The target is the host attachment protein of Rhodomicrobium, or possibly one domain of it: MKPIRTYILIADGARARLLLSEGRTKALTEVPSSDERQTLKPDHELERDRPGRVHESANVSRHAIERPDLHQVEKEKFAVALAAKLDKRLENDEFDRLLVVAAPETLGVIRTALSEKLRAVVLGEVPKDLTKVPNGSVREYIGDEFPI

The starting design is a 94-residue minibinder: MRRREFRRLRRQLKYQLRGRNQYYGMMQLKTWAEYAAKRVRDPEKRREARELARRFREIAEELDRDPDRELTEEEKEFVERGADILDDILDEID

The two are predicted to dock like this:
């Protein structure tokens, strides 16, 4: 009998990686070639592209307020790309179940991007941003809620 | 064997019948009910499976609109009864 293979997606709006769980007793391992990343321009760089704004950029707080959604489209595109790659991995029989680990707002974006086939194998969501947590500590932060 | 996979889902529901995870549990139960409806030969059991799929989908849609919503006690009882019915139907398909 082969173990249940759970992919654990650890993501935020700009980076992601996959860990593999083969049950509670085996260490989590990082899935090869799963490290994904996009670069989001800082808000002040986006404002610097306008000549008049370069002269006004001493007070950047106004521009940050005016563009709270500036990166929303890019985060949505990133989530769609992650979902597409997960679909391919599922088609290739790489995993049986999916656990999605991200901050609550990122979970919402990812949930919208998941295909119906992926949603059918999601074990659950963990509303925590663990993108900067070492792989060996991830289980501690997830806790024992799931059989991973 | 598909029956083994369903029983694995039933054990996992202990972890999924709360919070945001309830949505995925309902969607997976819906998918299993649809599978059963397509395969079972008994017309009455096929009708039951289709009804379960519709009701699981309705609950999942409510949870998608309000991810912090908890299942009511009536809904929890329905989920348990529906899973028992699916287990019996899947035994007959195998």
């Amino acid at each position: 009998m082969k173990p249940i293979r759970t992919y654990i997606l650890i993501a935020d709006g700009a980076r992601a990686r996959l860990l593999l769980s083969e049950g509670r007793t085996k260490a989590l391992t990082e899935v090869p070639s799963s490290d994904e990343r996009q670069t989001l321009k800082p808000d002040h760089e986006l404002e610097r592209d306008r000549p008049g704004r370069v002269h006004e950029s001493a007070n950047v707080s106004r521009h940050a307020i005016e563009r709270p959604d500036l990166h929303q489209v890019e985060k949505e595109k990133f989530a769609v790309a992650l979902a597409a790659k997960l679909d391919k991995r599922l088609e290739n029989d790489e995993f049986d179940r999916l656990l999605v680990v991200a901050a609550p707002e990122t979970l919402g974006v990812i949930r919208t991007a998941l295909s119906e086939k992926l949603r059918a194998v999601v074990l659950g969501e963990v509303p925590k941003d663990l993108t900067k947590v070492p792989n060996g500590s991830v289980r501690e932060y997830i806790g024992d809620e799931f059989p991973i | 064997m598909r029956r083994r996979e369903f029983r694995r889902l039933r054990r996992q529901l202990k972890y999924q019948l709360r919070g945001r995870n309830q949505y995925y549990g309902m969607m997976q139960l819906k998918t299993w009910a649809e599978y059963a409806a397509k395969r079972v030969r008994d017309p009455e059991k096929r009708r039951e499976a289709r009804e379960l799929a519709r009701r699981f989908r309705e609950i999942a849609e409510e949870l998608d609109r309000d991810p912090d919503r908890e299942l009511t006690e009536e809904e929890k009882e329905f989920v348990e009864r529906g899973a028992d019915i699916l287990d019996d139907i899947l035994d007959e398909i195998d």

The site on the target spans helical residues (Arg111, Glu116, Arg119, Ala120), strand residues (Arg97, Gly124, Glu125) and loops, including Met1 to Ile4, Asp96, Val122, Leu123 and Glu145 to Pro147. Every structure and binding outcome here comes from computation, not experiment. Each swap is made in the binder, on the best version so far, called the working design. At the start, the model cannot place the binder reliably.

What happens if Arg4, in the first helix and without a known partner, goes to Glu? Predicted affinity stays about level. The placement remains uncertain, so the charge reversal is not kept.

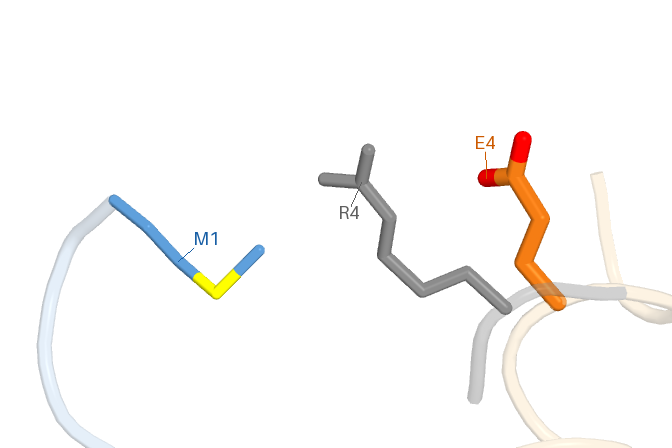
Arg4 to Glu near target Met1, with the old side chain gray, the new one orange and the target's residues blue. Each close-up shows one of several predicted models, with close polar atoms joined by dashes; the description keeps to bonds found in a majority of the models.

How about Asn21 to Asp, in the second helix, also without a known partner? This mutant is predicted to bind more weakly. With no trustworthy pose, contacts cannot tell us why.

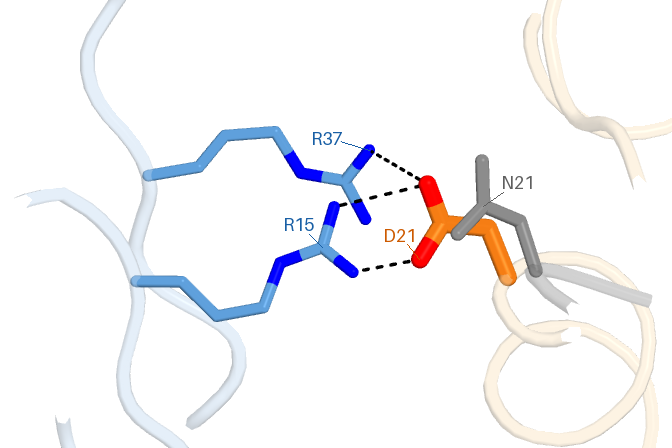
Asn21 to Asp, with the old binder overlaid on the new pose, near target Arg15 and Arg37.

Along that helix, Tyr24 has no established contacts either, so what does Tyr24 to Ile do? Predicted affinity falls. The binder is still unplaced, leaving the cause open, and the start remains the working design.

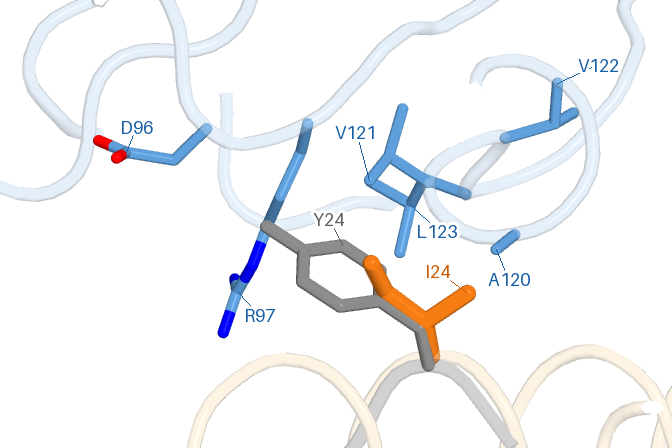
Tyr24 to Ile, with the old binder overlaid on the new pose, near target Arg97, Val122 and Leu123.

What of Pro67 to Met, at a loop position with no defined contact? Predicted affinity rises, and this becomes the working design. A credible pose appears, with Met67 lying against target Arg111. The longer side chain may help the binder settle, as may a loop freed from proline's rigidity.

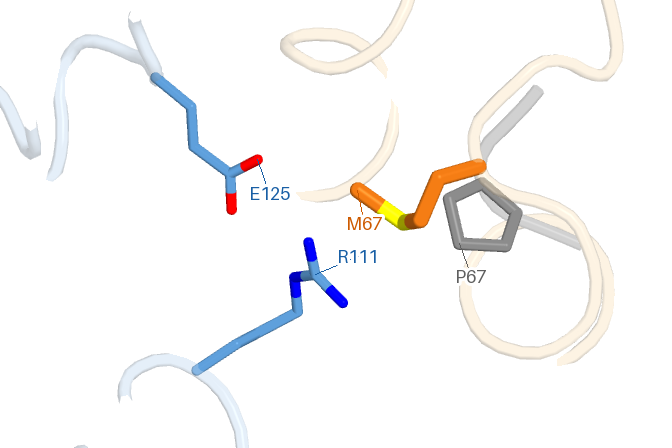
Pro67 to Met, with target Arg111 and Glu125.

Gln16, in the first helix, rests on target Leu123 and hydrogen-bonds to the backbone of Val122 and Leu123. What follows from Gln16 to Ile? Predicted affinity falls sharply. The pose becomes unreliable, probably because isoleucine cannot supply the amide's hydrogen bonds.

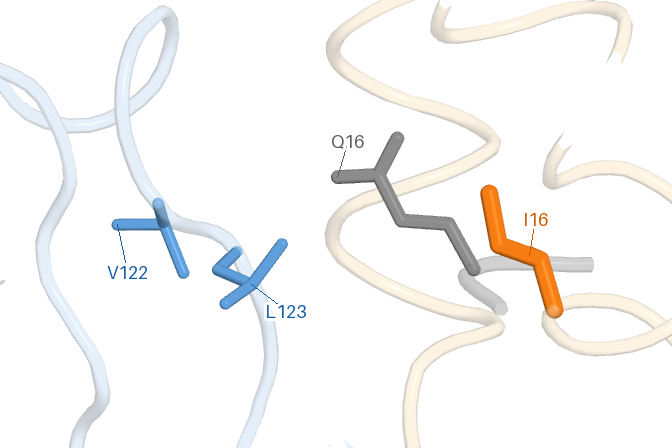
Gln16 to Ile, with target Val122 and Leu123.

Tyr24 now lies against target Val122 and Glu125, and hydrogen-bonds to the latter. How does Tyr24 to Phe fare? The mutant is predicted to bind far more weakly, and the model can no longer place it. Only a hydroxyl is gone, which suggests that its bond to Glu125 is an anchor. Isoleucine lacked that group too.

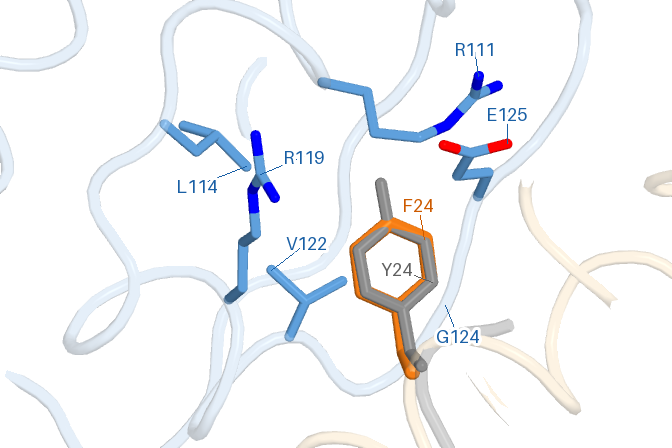
Tyr24 to Phe, with target Arg119, Val122 and Glu125.

What about Asn21 to Val, given that the asparagine touches target Gly124 and Phe146 and hydrogen-bonds to Glu145 and the Glu125 backbone? Predicted affinity falls, and again no dependable pose remains. The spot seems to want a neutral hydrogen-bond donor, which neither valine nor aspartate offers.

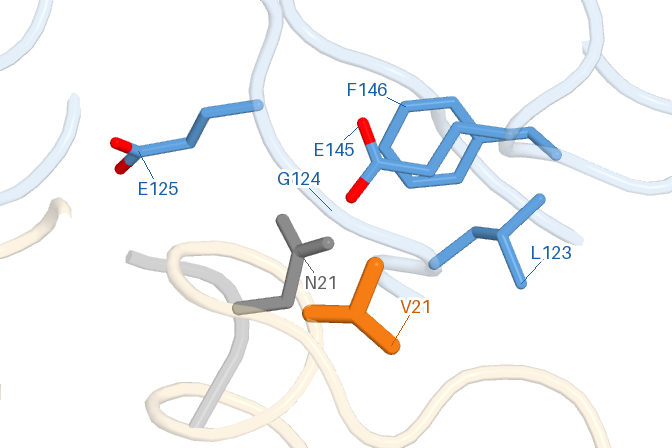
Asn21 to Val, with target Gly124, Glu125, Glu145 and Phe146.

Asp64, in the third helix, forms a salt bridge with target Arg111. What does the extra carbon of Asp64 to Glu bring? This mutant is predicted to bind more tightly and is carried forward. Yet Glu64 holds no lasting contact in this model, and binder Gln16 stops resting on target Leu123. The contacts do not explain the gain.

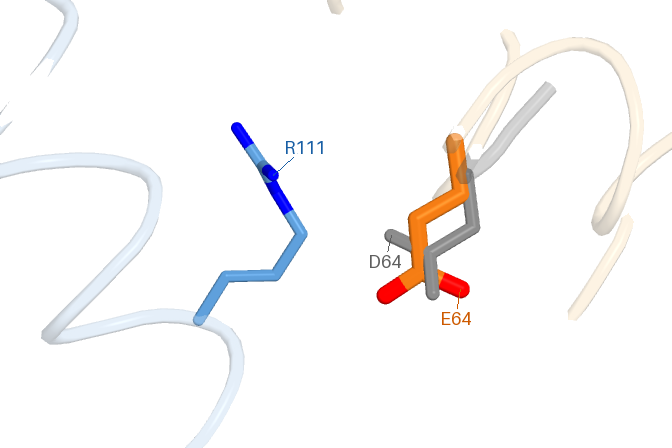
Asp64 to Glu, with target Arg111.

In the first helix, Gln12 sits against target Arg97 and Leu123, so what comes of Gln12 to Lys? Predicted affinity falls. The binder shifts, leaving Lys12 grazing target Glu145 and Phe146. Binder Arg2 and Glu5 reach the target's N-terminus, but Gln16 loses its backbone bonds. A positive charge beside target Arg97 may be what displaces the helix.

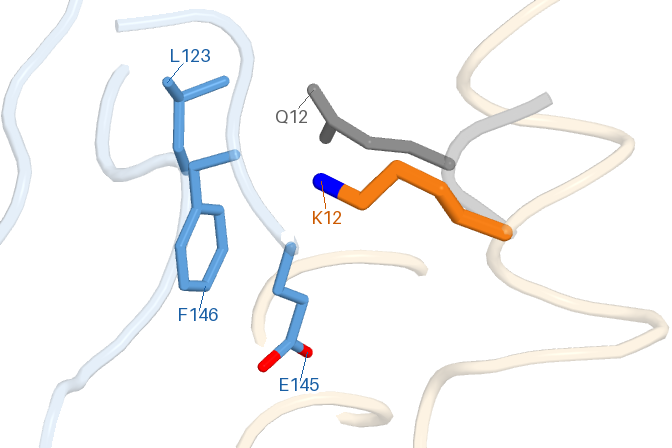
Gln12 to Lys, with the old binder overlaid on the new pose, near target Leu123, Glu145 and Phe146.

Met27, in the second helix, only brushes target Arg119. What does Met27 to Phe change? Predicted affinity rises, giving a new working design. The ring lies across target Glu116, Arg119 and Ala120. Fuller coverage of this helix plausibly outweighs binder Arg20's lost contact with target Pro127.

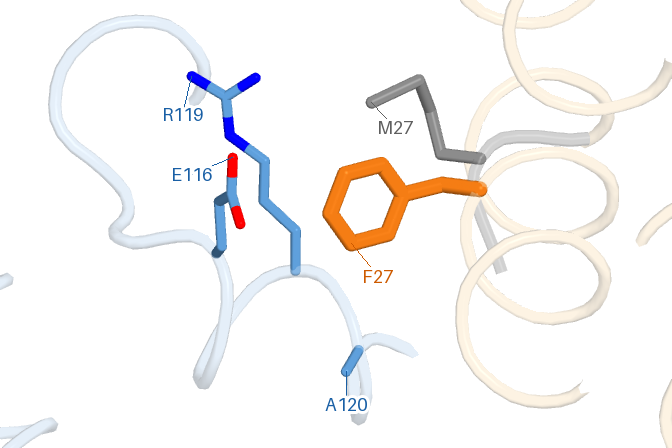
Met27 to Phe, with target Glu116, Arg119 and Ala120.

And Asn21 to Ala, where the asparagine still meets target Phe146 and bonds to the Glu125 backbone? Weaker binding is predicted. Alanine just skims target Leu123, Gly124 and Phe146, and binder Tyr15 loses touch with target Glu145 and Phe146. As before, the missing amide is the likely cause.

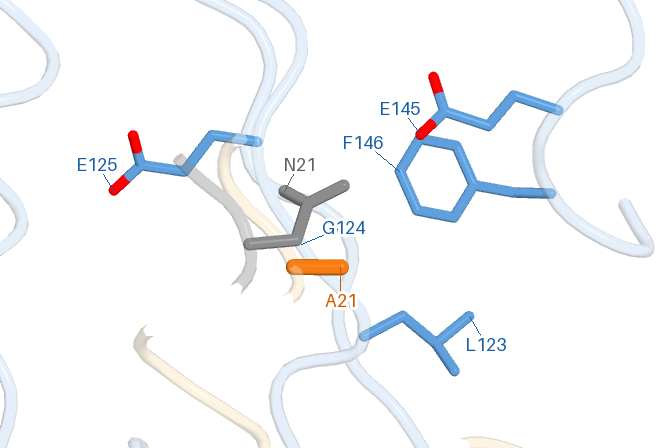
Asn21 to Ala, with target Leu123, Gly124, Glu125 and Phe146.

Neighbouring Arg20 forms a salt bridge with target Glu125 but sits near the like charge of Arg111. Which way does Arg20 to Ser go? Predicted affinity falls. Serine still hydrogen-bonds to Glu125, so the charge pair appears to be worth more than any relief from repulsion.

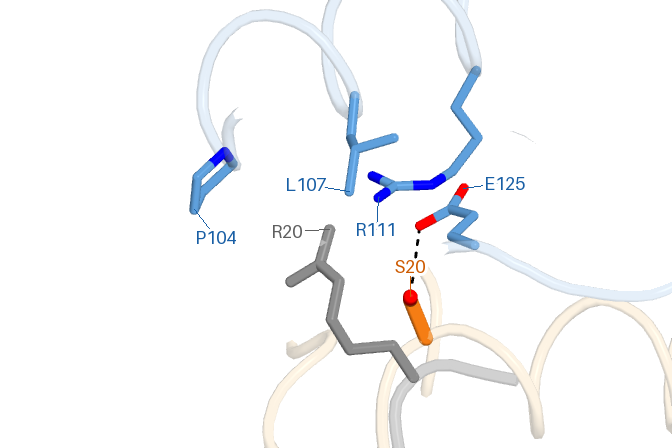
Arg20 to Ser, with target Arg111 and Glu125.

What if Phe27 to Met, Gln28 to Trp and Glu64 to Gln come together? Phe27 covers target Glu116, Arg119 and Ala120. Gln28 touches Ala120 and bonds to the backbone of Arg119, Ala120 and Val122, while Glu64 by now pairs with Arg119. The mutant is predicted to bind more tightly, and all three swaps are kept.

Met27 contacts target Glu116 and Arg119, Trp28 rests on Ala120, and Gln64 scarcely reaches Arg119. Farther off, binder Arg8 gains contacts with target Lys2 and Pro3. Extra burial may offset the lost polar bonds, but no single swap can take the credit.

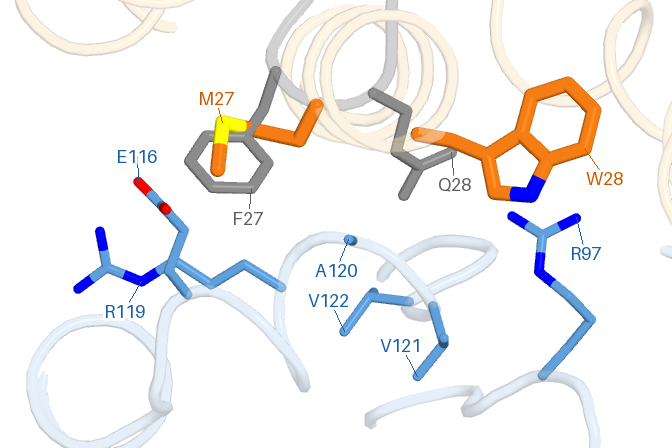
Phe27 to Met and Gln28 to Trp, with target Glu116, Arg119, Ala120 and Val122.

Leu9, in the first helix, nestles against target Ile4 and Arg97. What is the effect of Leu9 to Asn? Predicted affinity falls. Asparagine hardly meets either residue, and binder Arg8 loses its bonds to target Pro3 and Asp96. Leucine's hydrophobic packing probably steadies this end of the helix.

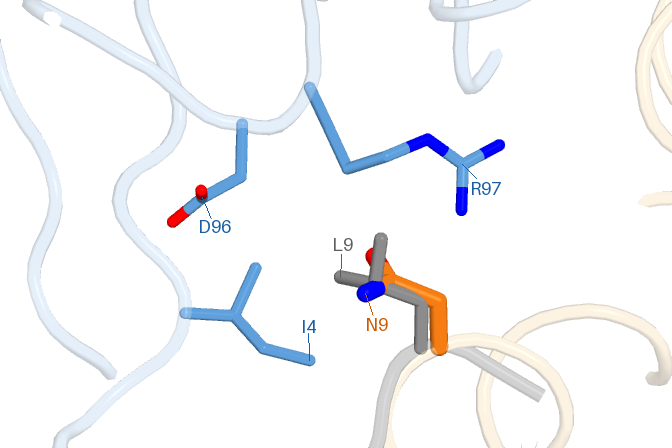
Leu9 to Asn, with target Ile4, Asp96 and Arg97.

How do Arg8 to Gln, Gln16 to Trp and Met67 to Glu fare as a set? Arg8 touches target Lys2 and Ile4, bonds to the Pro3 backbone and pairs with Asp96. Gln16 bonds to Arg97 and the Val122 and Leu123 backbone, and Met67 lies on Arg111. Predicted affinity falls steeply.

In a shifted pose, Gln8 meets target Pro147, Trp16 retains only its hold on Leu123, and Glu67 forms a salt bridge with Arg111. The broken polar network along the first helix is a plausible cause, though the swaps cannot be judged separately.

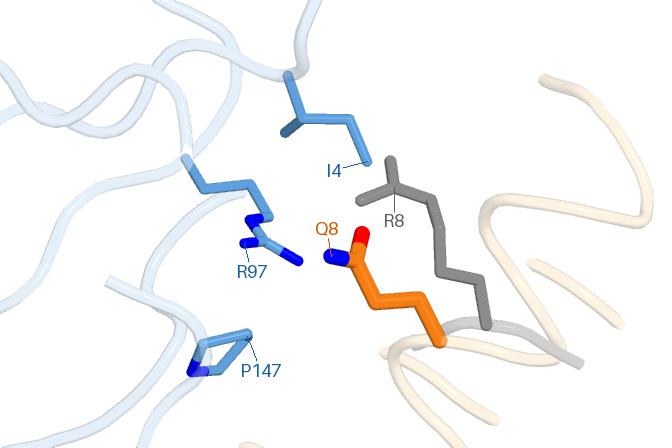
Arg8 to Gln, with the old binder overlaid on the new pose, near target Ile4, Arg97 and Pro147.

With Met67 still against target Arg111, what does the reversal, Met67 to Pro, do? Predicted affinity is essentially unchanged, and the working design keeps Met. Proline has no stable contact, and binder Arg20's salt bridge with target Glu125 also lapses. Whatever methionine offered earlier, the rest of the interface now seems able to manage without it.

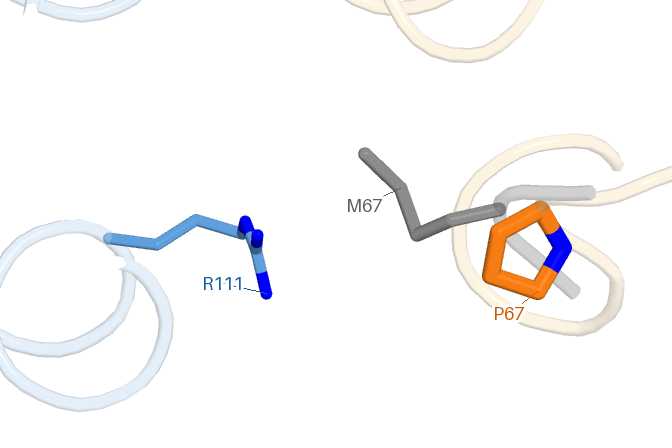
Met67 to Pro, with target Arg111.

Thr31, in the second helix, touches target Ala120, so how does Thr31 to Val compare? Predicted affinity holds about steady, and Thr stays. Valine makes the same contact, suggesting that shape matters here more than the hydroxyl.

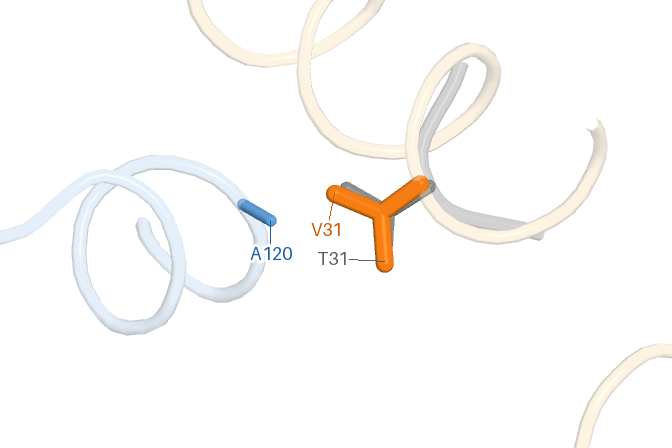
Thr31 to Val, with target Ala120.

The best design overall carries Gln28 to Trp, Asp64 to Gln and Pro67 to Met relative to the start. It has a confidently modelled interface and is predicted to bind far more tightly.

Its sequence is: MRRREFRRLRRQLKYQLRGRNQYYGMMWLKTWAEYAAKRVRDPEKRREARELARRFREIAEELQRDMDRELTEEEKEFVERGADILDDILDEID

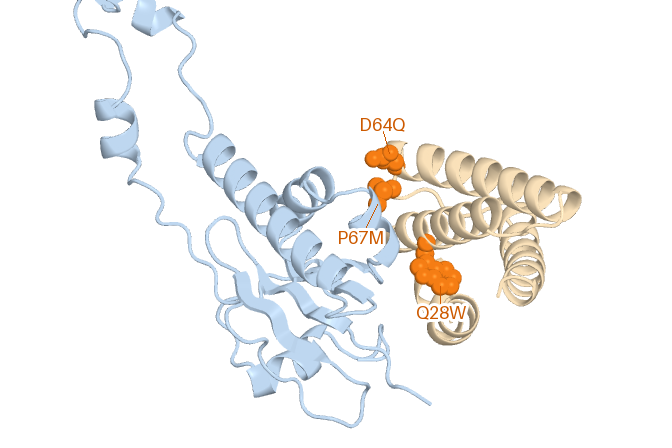
The final complex, with the target pale blue, the binder pale orange and side chains that differ from the start as orange spheres.

What does this target want from a binder? The predictions chiefly favor precise polar contacts along its stretch from Val122 to Glu125. On the binder, that means amides at Gln16 and Asn21 to bond with the backbone, and the Tyr24 hydroxyl and a positive Arg20 facing target Glu125. Hydrophobic Leu9 and neutral Gln12 suit the patch around target Ile4 and Arg97. Arg8 pairs with target Asp96, though it is never changed alone.

Sizeable nonpolar side chains at binder positions 27 and 28 appear to suit the target helix around Arg119 and Ala120. Position 31 accepts Thr or Val, and position 67 matters little once the interface is established. The predictions argue against nonpolar replacements at 16, 21 or 24, an acid at 21, a lysine at 12, or short polar residues at 9 and 20.